# Side-chain replacements in a minibinder against a Bordetella exported protein

The target is an exported protein from Bordetella, possibly a single domain of it.

Target sequence: MPPFKFTVPALAALLAAWPLAHAGAVHDYPSAVIEAYHIGQLHTGSTPFVCARFHPEGQASPQALRIACAVQRYGKARRHFDEHVARIITCHAANRPTSLRVESDVWTDPQIYRLFSRAEILSIAPCGAGGLLP

Starting binder sequence: HVEENKRQAREIARELFRKWIEYMRGLGFSEEKLEEFRRQAEEVLQRYLAAIDRGAPFTPERFTDLLKAHFFQIFQSLQ

In silico complex, binder last:
Amino acid sequence: MPPFKFTVPALAALLAAWPLAHAGAVHDYPSAVIEAYHIGQLHTGSTPFVCARFHPEGQASPQALRIACAVQRYGKARRHFDEHVARIITCHAANRPTSLRVESDVWTDPQIYRLFSRAEILSIAPCGAGGLLP
Amino acid sequence: HVEENKRQAREIARELFRKWIEYMRGLGFSEEKLEEFRRQAEEVLQRYLAAIDRGAPFTPERFTDLLKAHFFQIFQSLQ
Repeated sequence: MPPFKFTVPALAALLAAWPLAHAGAVHDYPSAVIEAYHIGQLHTGSTPFVCARFHPEGQASPQALRIACAVQRYGKARRHFDEHVARIITCHAANRPTSLRVESDVWTDPQIYRLFSRAEILSIAPCGAGGLLP
Repeated sequence: HVEENKRQAREIARELFRKWIEYMRGLGFSEEKLEEFRRQAEEVLQRYLAAIDRGAPFTPERFTDLLKAHFFQIFQSLQ
């Protein structure tokens, strides 16, 4: 009688793989131009959020457009929400590029991902700063 | 194939448009602004359909992202 190969490897693989299925990729945009932003509140809990539409400097074509969002109470960068909102507004108004770090595949709230993006804003540098800042 | 890509593009656009209209109505946008959003969204879709006819690369995921960016821009212009 052959052993239960399917039983043991399948259980181990399922348990080991589950946490990794939600990992997103981190992307750096050393000089991003913020073209538009929207500040709203999530339907549930009235939690504020901001989404920014941006492109890499010098690449204003539609194919280079990206969207990323921050949510006050959720996400890895939630502690910096007020700072991120302020920098989005300031950089947009000044029409000055900023260094932007984004993580893909974060947002699961339909109000965010269906209209805007699944990507989280992890950091925003002061306006005019090139490259990534610590 | 081009015809299948265009079918998918129209389906994606219809679903995204419906979600945007629902969202904008919840924010209190007037019917005049909603109709202007519809007109501009249709114009964007027609430009993408023409690009697909000319052989532009197409994937549902990439098209969805591009369309989200364009509809977001229209929305901001109407606020």

All structures and binding outcomes here are computed predictions, not measurements.

## Trial 1: Gln76→Ile

Does binding get worse or better when the starting binder receives Gln76→Ile?

Result: Better, the prediction says. In the binder's third helix, Gln76 rests against target Ala36. Isoleucine keeps that contact and adds target His38, although binder His70 loses touch with target Pro62. A branched, nonpolar side chain probably suits this patch better than an amide. The variant becomes the baseline, the best design so far, on which the next replacement is made.

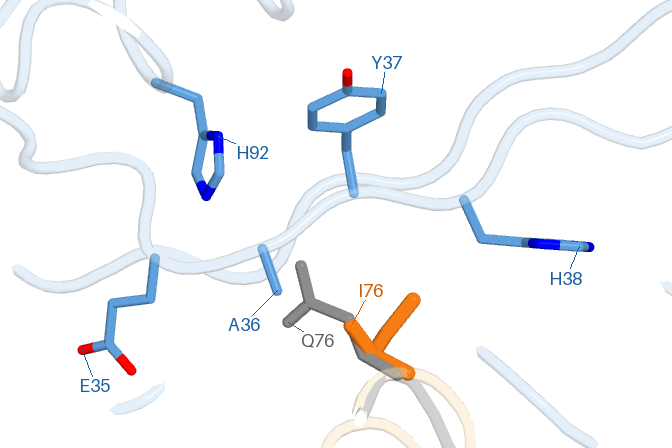
Gln76→Ile near target Ala36, Tyr37 and His38, with the old side chain gray, the new one orange and target residues blue. Dashes in these pictures mark polar contacts in a single prediction; only those that persist from model to model count as bonds in the text.

## Trial 2: Lys68→Trp

What effect does Lys68→Trp have on affinity?

Result: Predicted affinity decreases sharply. Binder Lys68, in the third helix, hydrogen-bonds to the backbone of target Tyr113 and lies against target Arg114 and Leu115. With tryptophan, no reliable bound arrangement emerges. Its rigid rings may be unable to follow lysine's path to that backbone. The baseline stands.

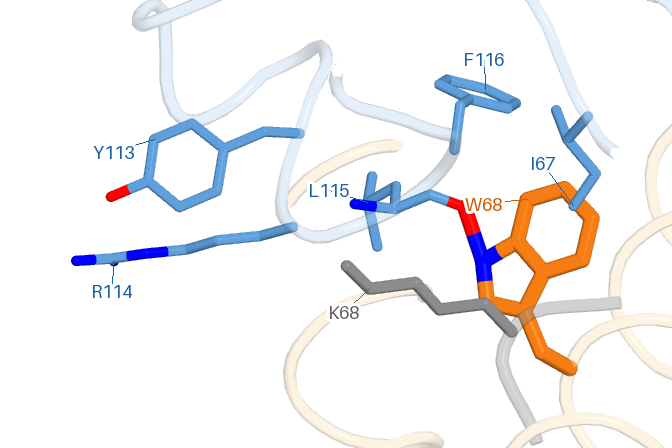
Lys68→Trp beside target Tyr113, Arg114 and Leu115.

## Trial 3: Lys68→Arg

Judge the Lys68→Arg variant: does binding drop?

Result: Yes, it is predicted to drop. Arginine hydrogen-bonds to the target backbone at both Tyr113 and Arg114, and its packing shifts from target Arg114 and Leu115 to Leu115 and Phe116. Meanwhile, binder Phe72 loses contact with target Cys51. The rearrangement may cost more than the extra bond returns. Lysine stays.

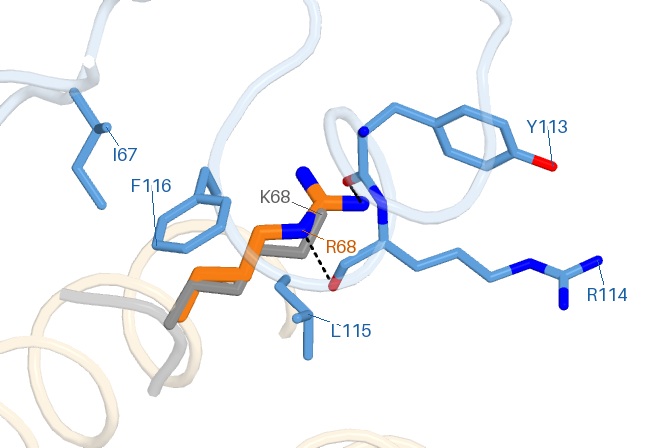
Lys68→Arg with target Tyr113, Arg114, Leu115 and Phe116.

## Trial 4: Phe75→Gln

Claim: the Phe75→Gln variant and the baseline bind about equally. True or false?

Result: False; the variant is predicted to bind far worse. Binder Phe75, late in the third helix, leans on target His38, whereas the glutamine variant cannot be placed with confidence. An amide is probably a poor substitute for a broad aromatic face against the histidine ring. The baseline keeps phenylalanine.

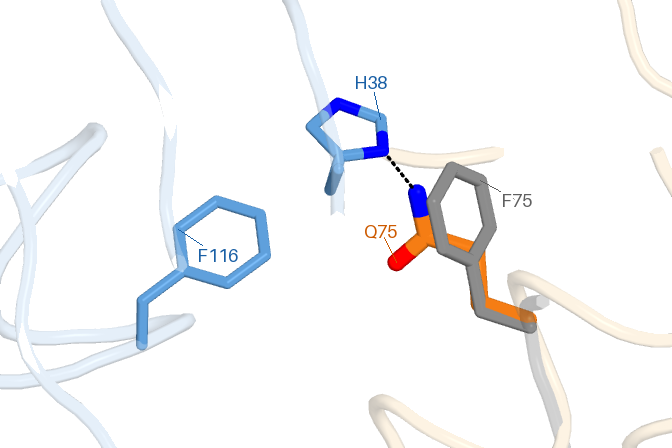
Phe75→Gln near target His38 and Phe116.

## Trial 5: Tyr23→Asn

Does Tyr23→Asn improve binding, or is it a liability?

Result: It is a severe predicted liability. From the binder's first helix, Tyr23 hydrogen-bonds to target His38 and nestles against target His38, Gln111 and Leu115. Asparagine leaves the complex uncertain. It can form hydrogen bonds, but is probably too short to span these partners. Tyrosine remains.

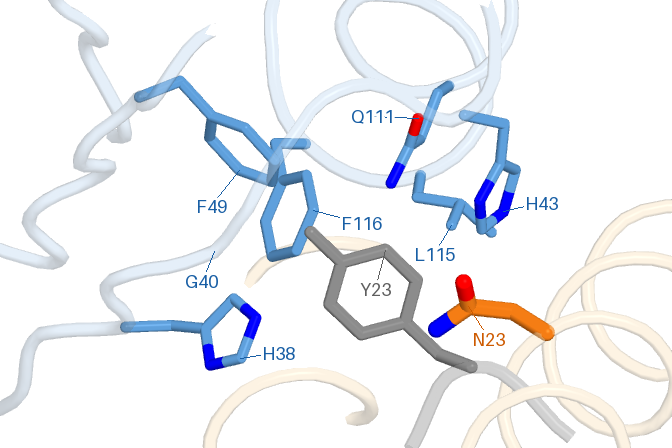
Tyr23→Asn among target His38, Gln111 and Leu115.

## Trial 6: Lys68→Phe

Does binding get worse or better with Lys68→Phe?

Result: Far worse, as modelled, with no trustworthy placement on the target. Phenylalanine offers nonpolar surface, but its side chain cannot donate lysine's hydrogen bond to the backbone of target Tyr113, which may be part of the cost. The baseline is unchanged.

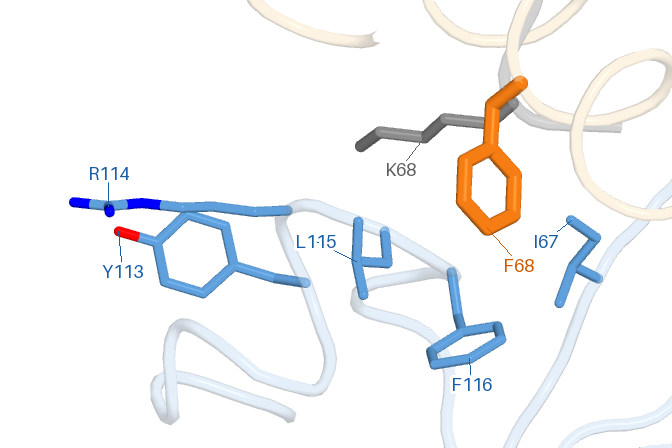
Lys68→Phe laid onto the baseline's pose, near target Tyr113, Arg114 and Leu115.

## Trial 7: Leu66→Val

How would you evaluate the effect of Leu66→Val on affinity?

Result: There is no discernible effect on computed affinity. Binder Leu66, in the third helix, only grazes target Pro62 and Gln63, and valine does the same. With so little contact, shortening the side chain apparently matters little. The baseline retains leucine.

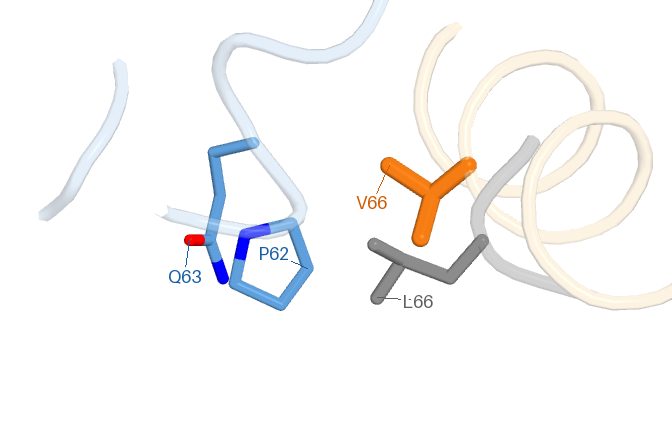
Leu66→Val beside target Pro62 and Gln63.

## Trial 8: Tyr23→Thr

Judge Tyr23→Thr: does binding to the target drop?

Result: Yes, predicted binding drops steeply, and no dependable complex is found. Threonine has a hydroxyl, as tyrosine does, but holds it close to the backbone. Together with the asparagine result, this suggests that reaching target His38 and covering target Gln111 and Leu115 takes tyrosine's length and ring. The replacement is set aside.

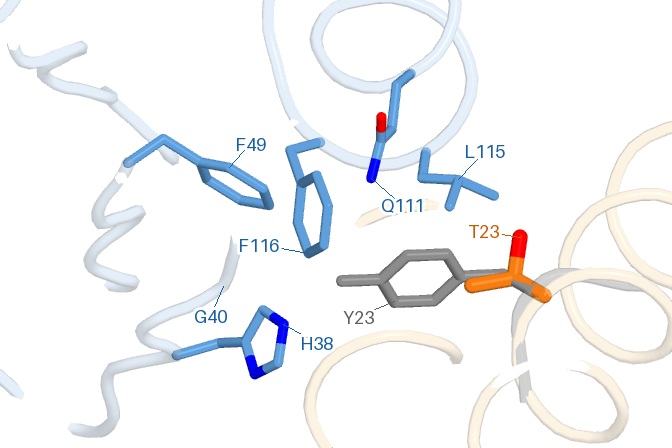
Tyr23→Thr superimposed on the baseline's pose, with target His38, Gln111 and Leu115.

## Trial 9: Lys68→Val

Claim: the Lys68→Val variant binds about as well as the baseline. True or false?

Result: False; its modelled binding is far worse, and its position on the target is unresolved. Valine is small, so excess bulk cannot explain every loss here. Lysine's combination of slender reach and a hydrogen bond to the backbone of target Tyr113 seems to matter. The baseline holds.

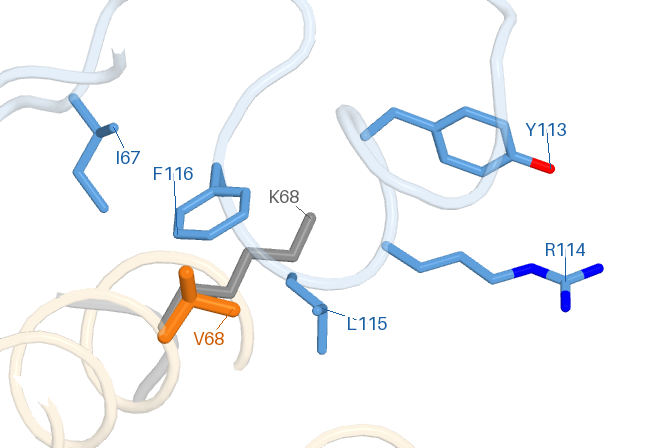
Lys68→Val overlaid on the baseline's pose, near target Tyr113, Arg114 and Leu115.

## Trial 10: Phe75→Glu

Is Phe75→Glu an improvement or a liability?

Result: It is predicted to be a major liability. The baseline's ring contact with target His38 gives way to a complex too uncertain to interpret. Since neutral glutamine fares similarly, the missing ring is a likelier cause than the added charge alone. Phenylalanine stays.

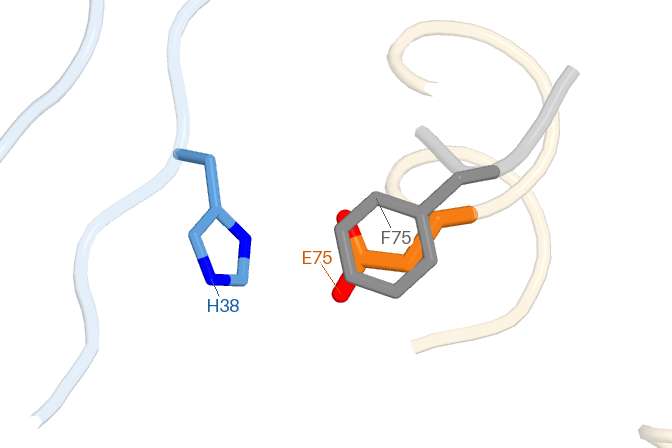
Phe75→Glu next to target His38.

## Trial 11: Phe72→Ile

Can you tell whether binding gets worse or better with Phe72→Ile?

Result: Much worse, by prediction. Binder Phe72, in the third helix, sits among target Tyr37, His38, Cys51, Arg53, Ile67 and Phe116. Isoleucine yields no convincing bound structure. Although hydrophobic, it probably lacks the size and flat shape to fill this pocket. The baseline carries on unchanged.

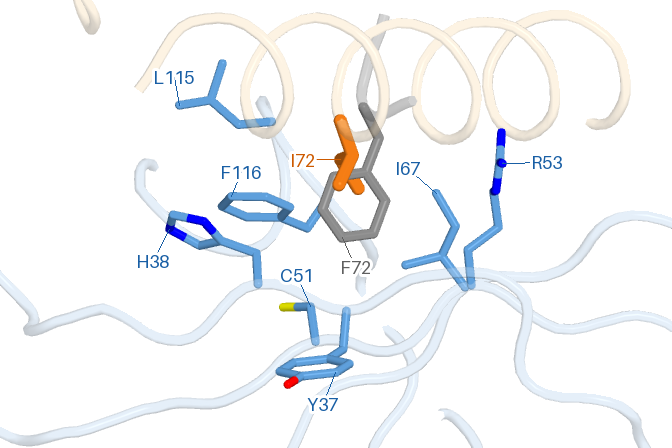
Phe72→Ile amid target Tyr37, His38, Cys51, Arg53, Ile67 and Phe116.

## Trial 12: Leu16→Tyr

What does Leu16→Tyr do to affinity?

Result: Computed affinity decreases greatly. Binder Leu16, in the first helix, only brushes target Arg114. Tyrosine presses against that arginine, but binder Lys68 loses its packing with target Arg114 and Leu115. The larger ring appears to gain its contact at the expense of more valuable ones. Leucine is kept.

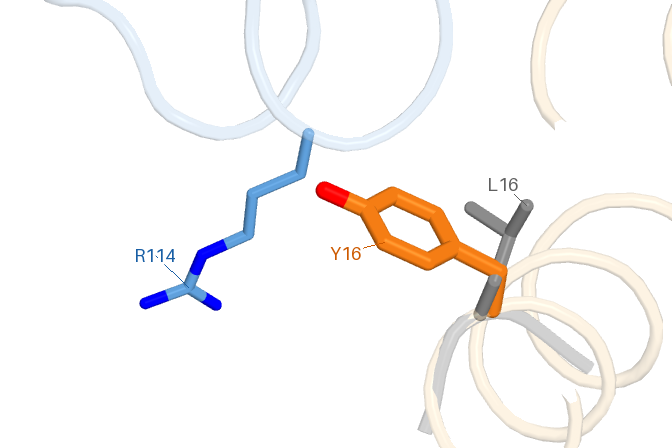
Leu16→Tyr beside target Arg114.

## Trial 13: Ile76→Met

Consider the Ile76→Met variant: does binding drop?

Result: Yes, a large drop is predicted. Methionine keeps isoleucine's contacts with target Ala36 and His38 and adds target Tyr37, so the contacts do not explain the loss. One possibility is the cost of immobilizing a more flexible side chain. Isoleucine remains in the baseline.

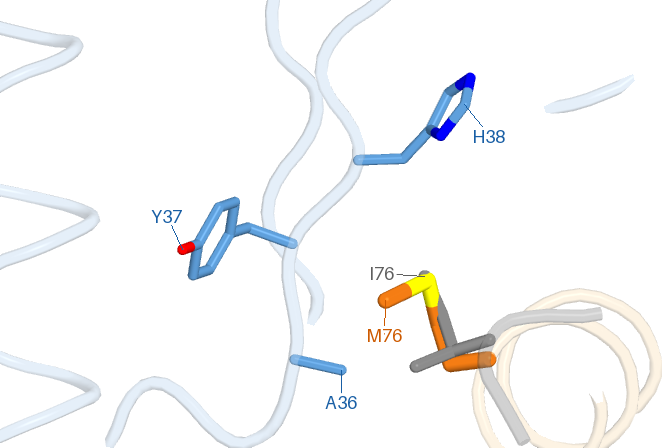
Ile76→Met with target Ala36, Tyr37 and His38.

## Trial 14: Lys19→Asp

Claim: the Lys19→Asp variant and the baseline bind about equally. True or false?

Result: False; the variant is expected to bind better. Binder Lys19, in the first helix, touches target Arg114, bringing positive charges together. Aspartate keeps the contact with the opposite charge, and binder Leu66 settles against target Gln63. No salt bridge appears, so relief of repulsion is a plausible explanation. This variant becomes the baseline.

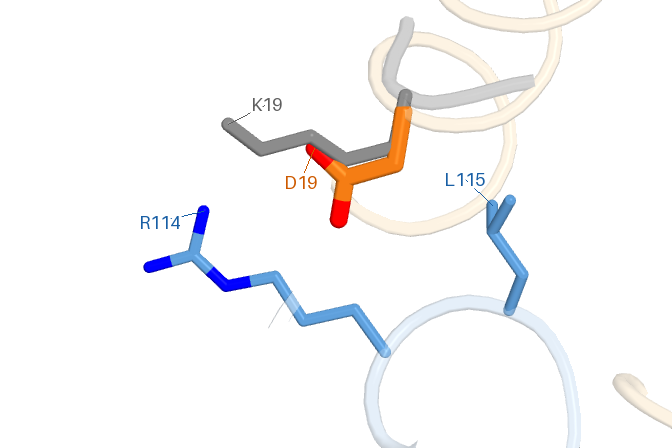
Lys19→Asp near target Arg114 and Leu115.

## Trial 15: Ala69→Glu

Does Ala69→Glu improve binding, or is it a liability?

Result: It is a liability in the prediction. Binder Ala69, in the third helix, touches target Leu65 and hydrogen-bonds through its backbone to target Arg53. Glutamate trades that bond for a salt bridge to the same arginine and contacts both Leu65 and Ile67 on the target. However, binder Asp19, Leu66 and Phe72 lose their packing against target Arg114, Gln63 and Cys51, respectively. Fitting a charge beside nonpolar residues may unsettle the wider interface. Glutamate is not carried forward.

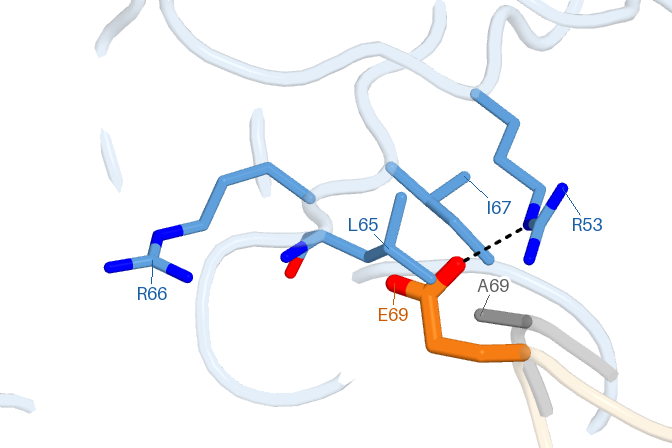
Ala69→Glu among target Arg53, Leu65 and Ile67.

## Trial 16: Ala69→Val

How does Ala69→Val affect affinity?

Result: Predicted affinity increases. Valine preserves alanine's backbone hydrogen bond to target Arg53 and its contact with target Leu65, while also reaching target Ile67. Binder Leu66 gains packing against target Pro62. A modest nonpolar addition seems to fill this space without the disruption seen with glutamate. The replacement joins the baseline.

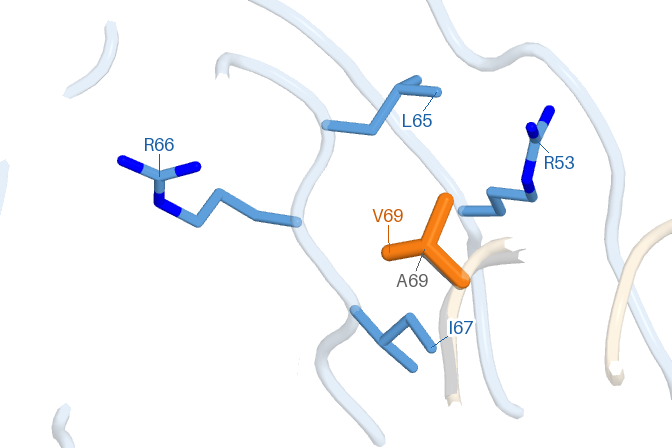
Ala69→Val among target Arg53, Leu65 and Ile67.

## The design with Lys19→Asp + Ala69→Val + Gln76→Ile

The best design of the series carries these three replacements and is predicted to bind far better than the start.

Final binder sequence: HVEENKRQAREIARELFRDWIEYMRGLGFSEEKLEEFRRQAEEVLQRYLAAIDRGAPFTPERFTDLLKVHFFQIFISLQ

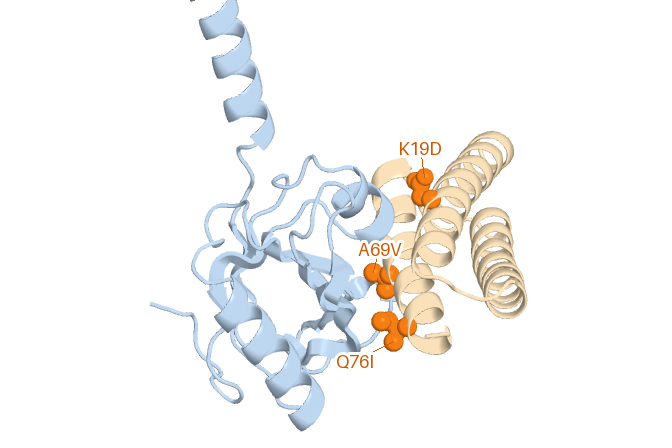
The final complex, with the target pale blue, the binder pale orange and the side chains of Lys19→Asp + Ala69→Val + Gln76→Ile as orange spheres.

## What this target wants from a binder

The predictions favor an aromatic core around target His38: binder Phe72 in the pocket, Phe75 against the histidine, and Tyr23 supplying both packing and a hydrogen bond. Binder Trp20 also covers target Leu115 and Phe116, though no trial tests it. At binder position 68, lysine reaches the backbone of target Tyr113 and outranks every alternative tried, even arginine.

Around that core, the predictions favor branched nonpolar side chains, valine at binder position 69 and isoleucine at 76, along with aspartate rather than lysine at 19, facing target Arg114. Binder position 66 accepts leucine or valine. The same predictions argue against exchanging the tested aromatic rings for smaller or polar groups, and against tyrosine at binder position 16, glutamate at 69 or methionine at 76, each of which gains a contact yet ranks lower.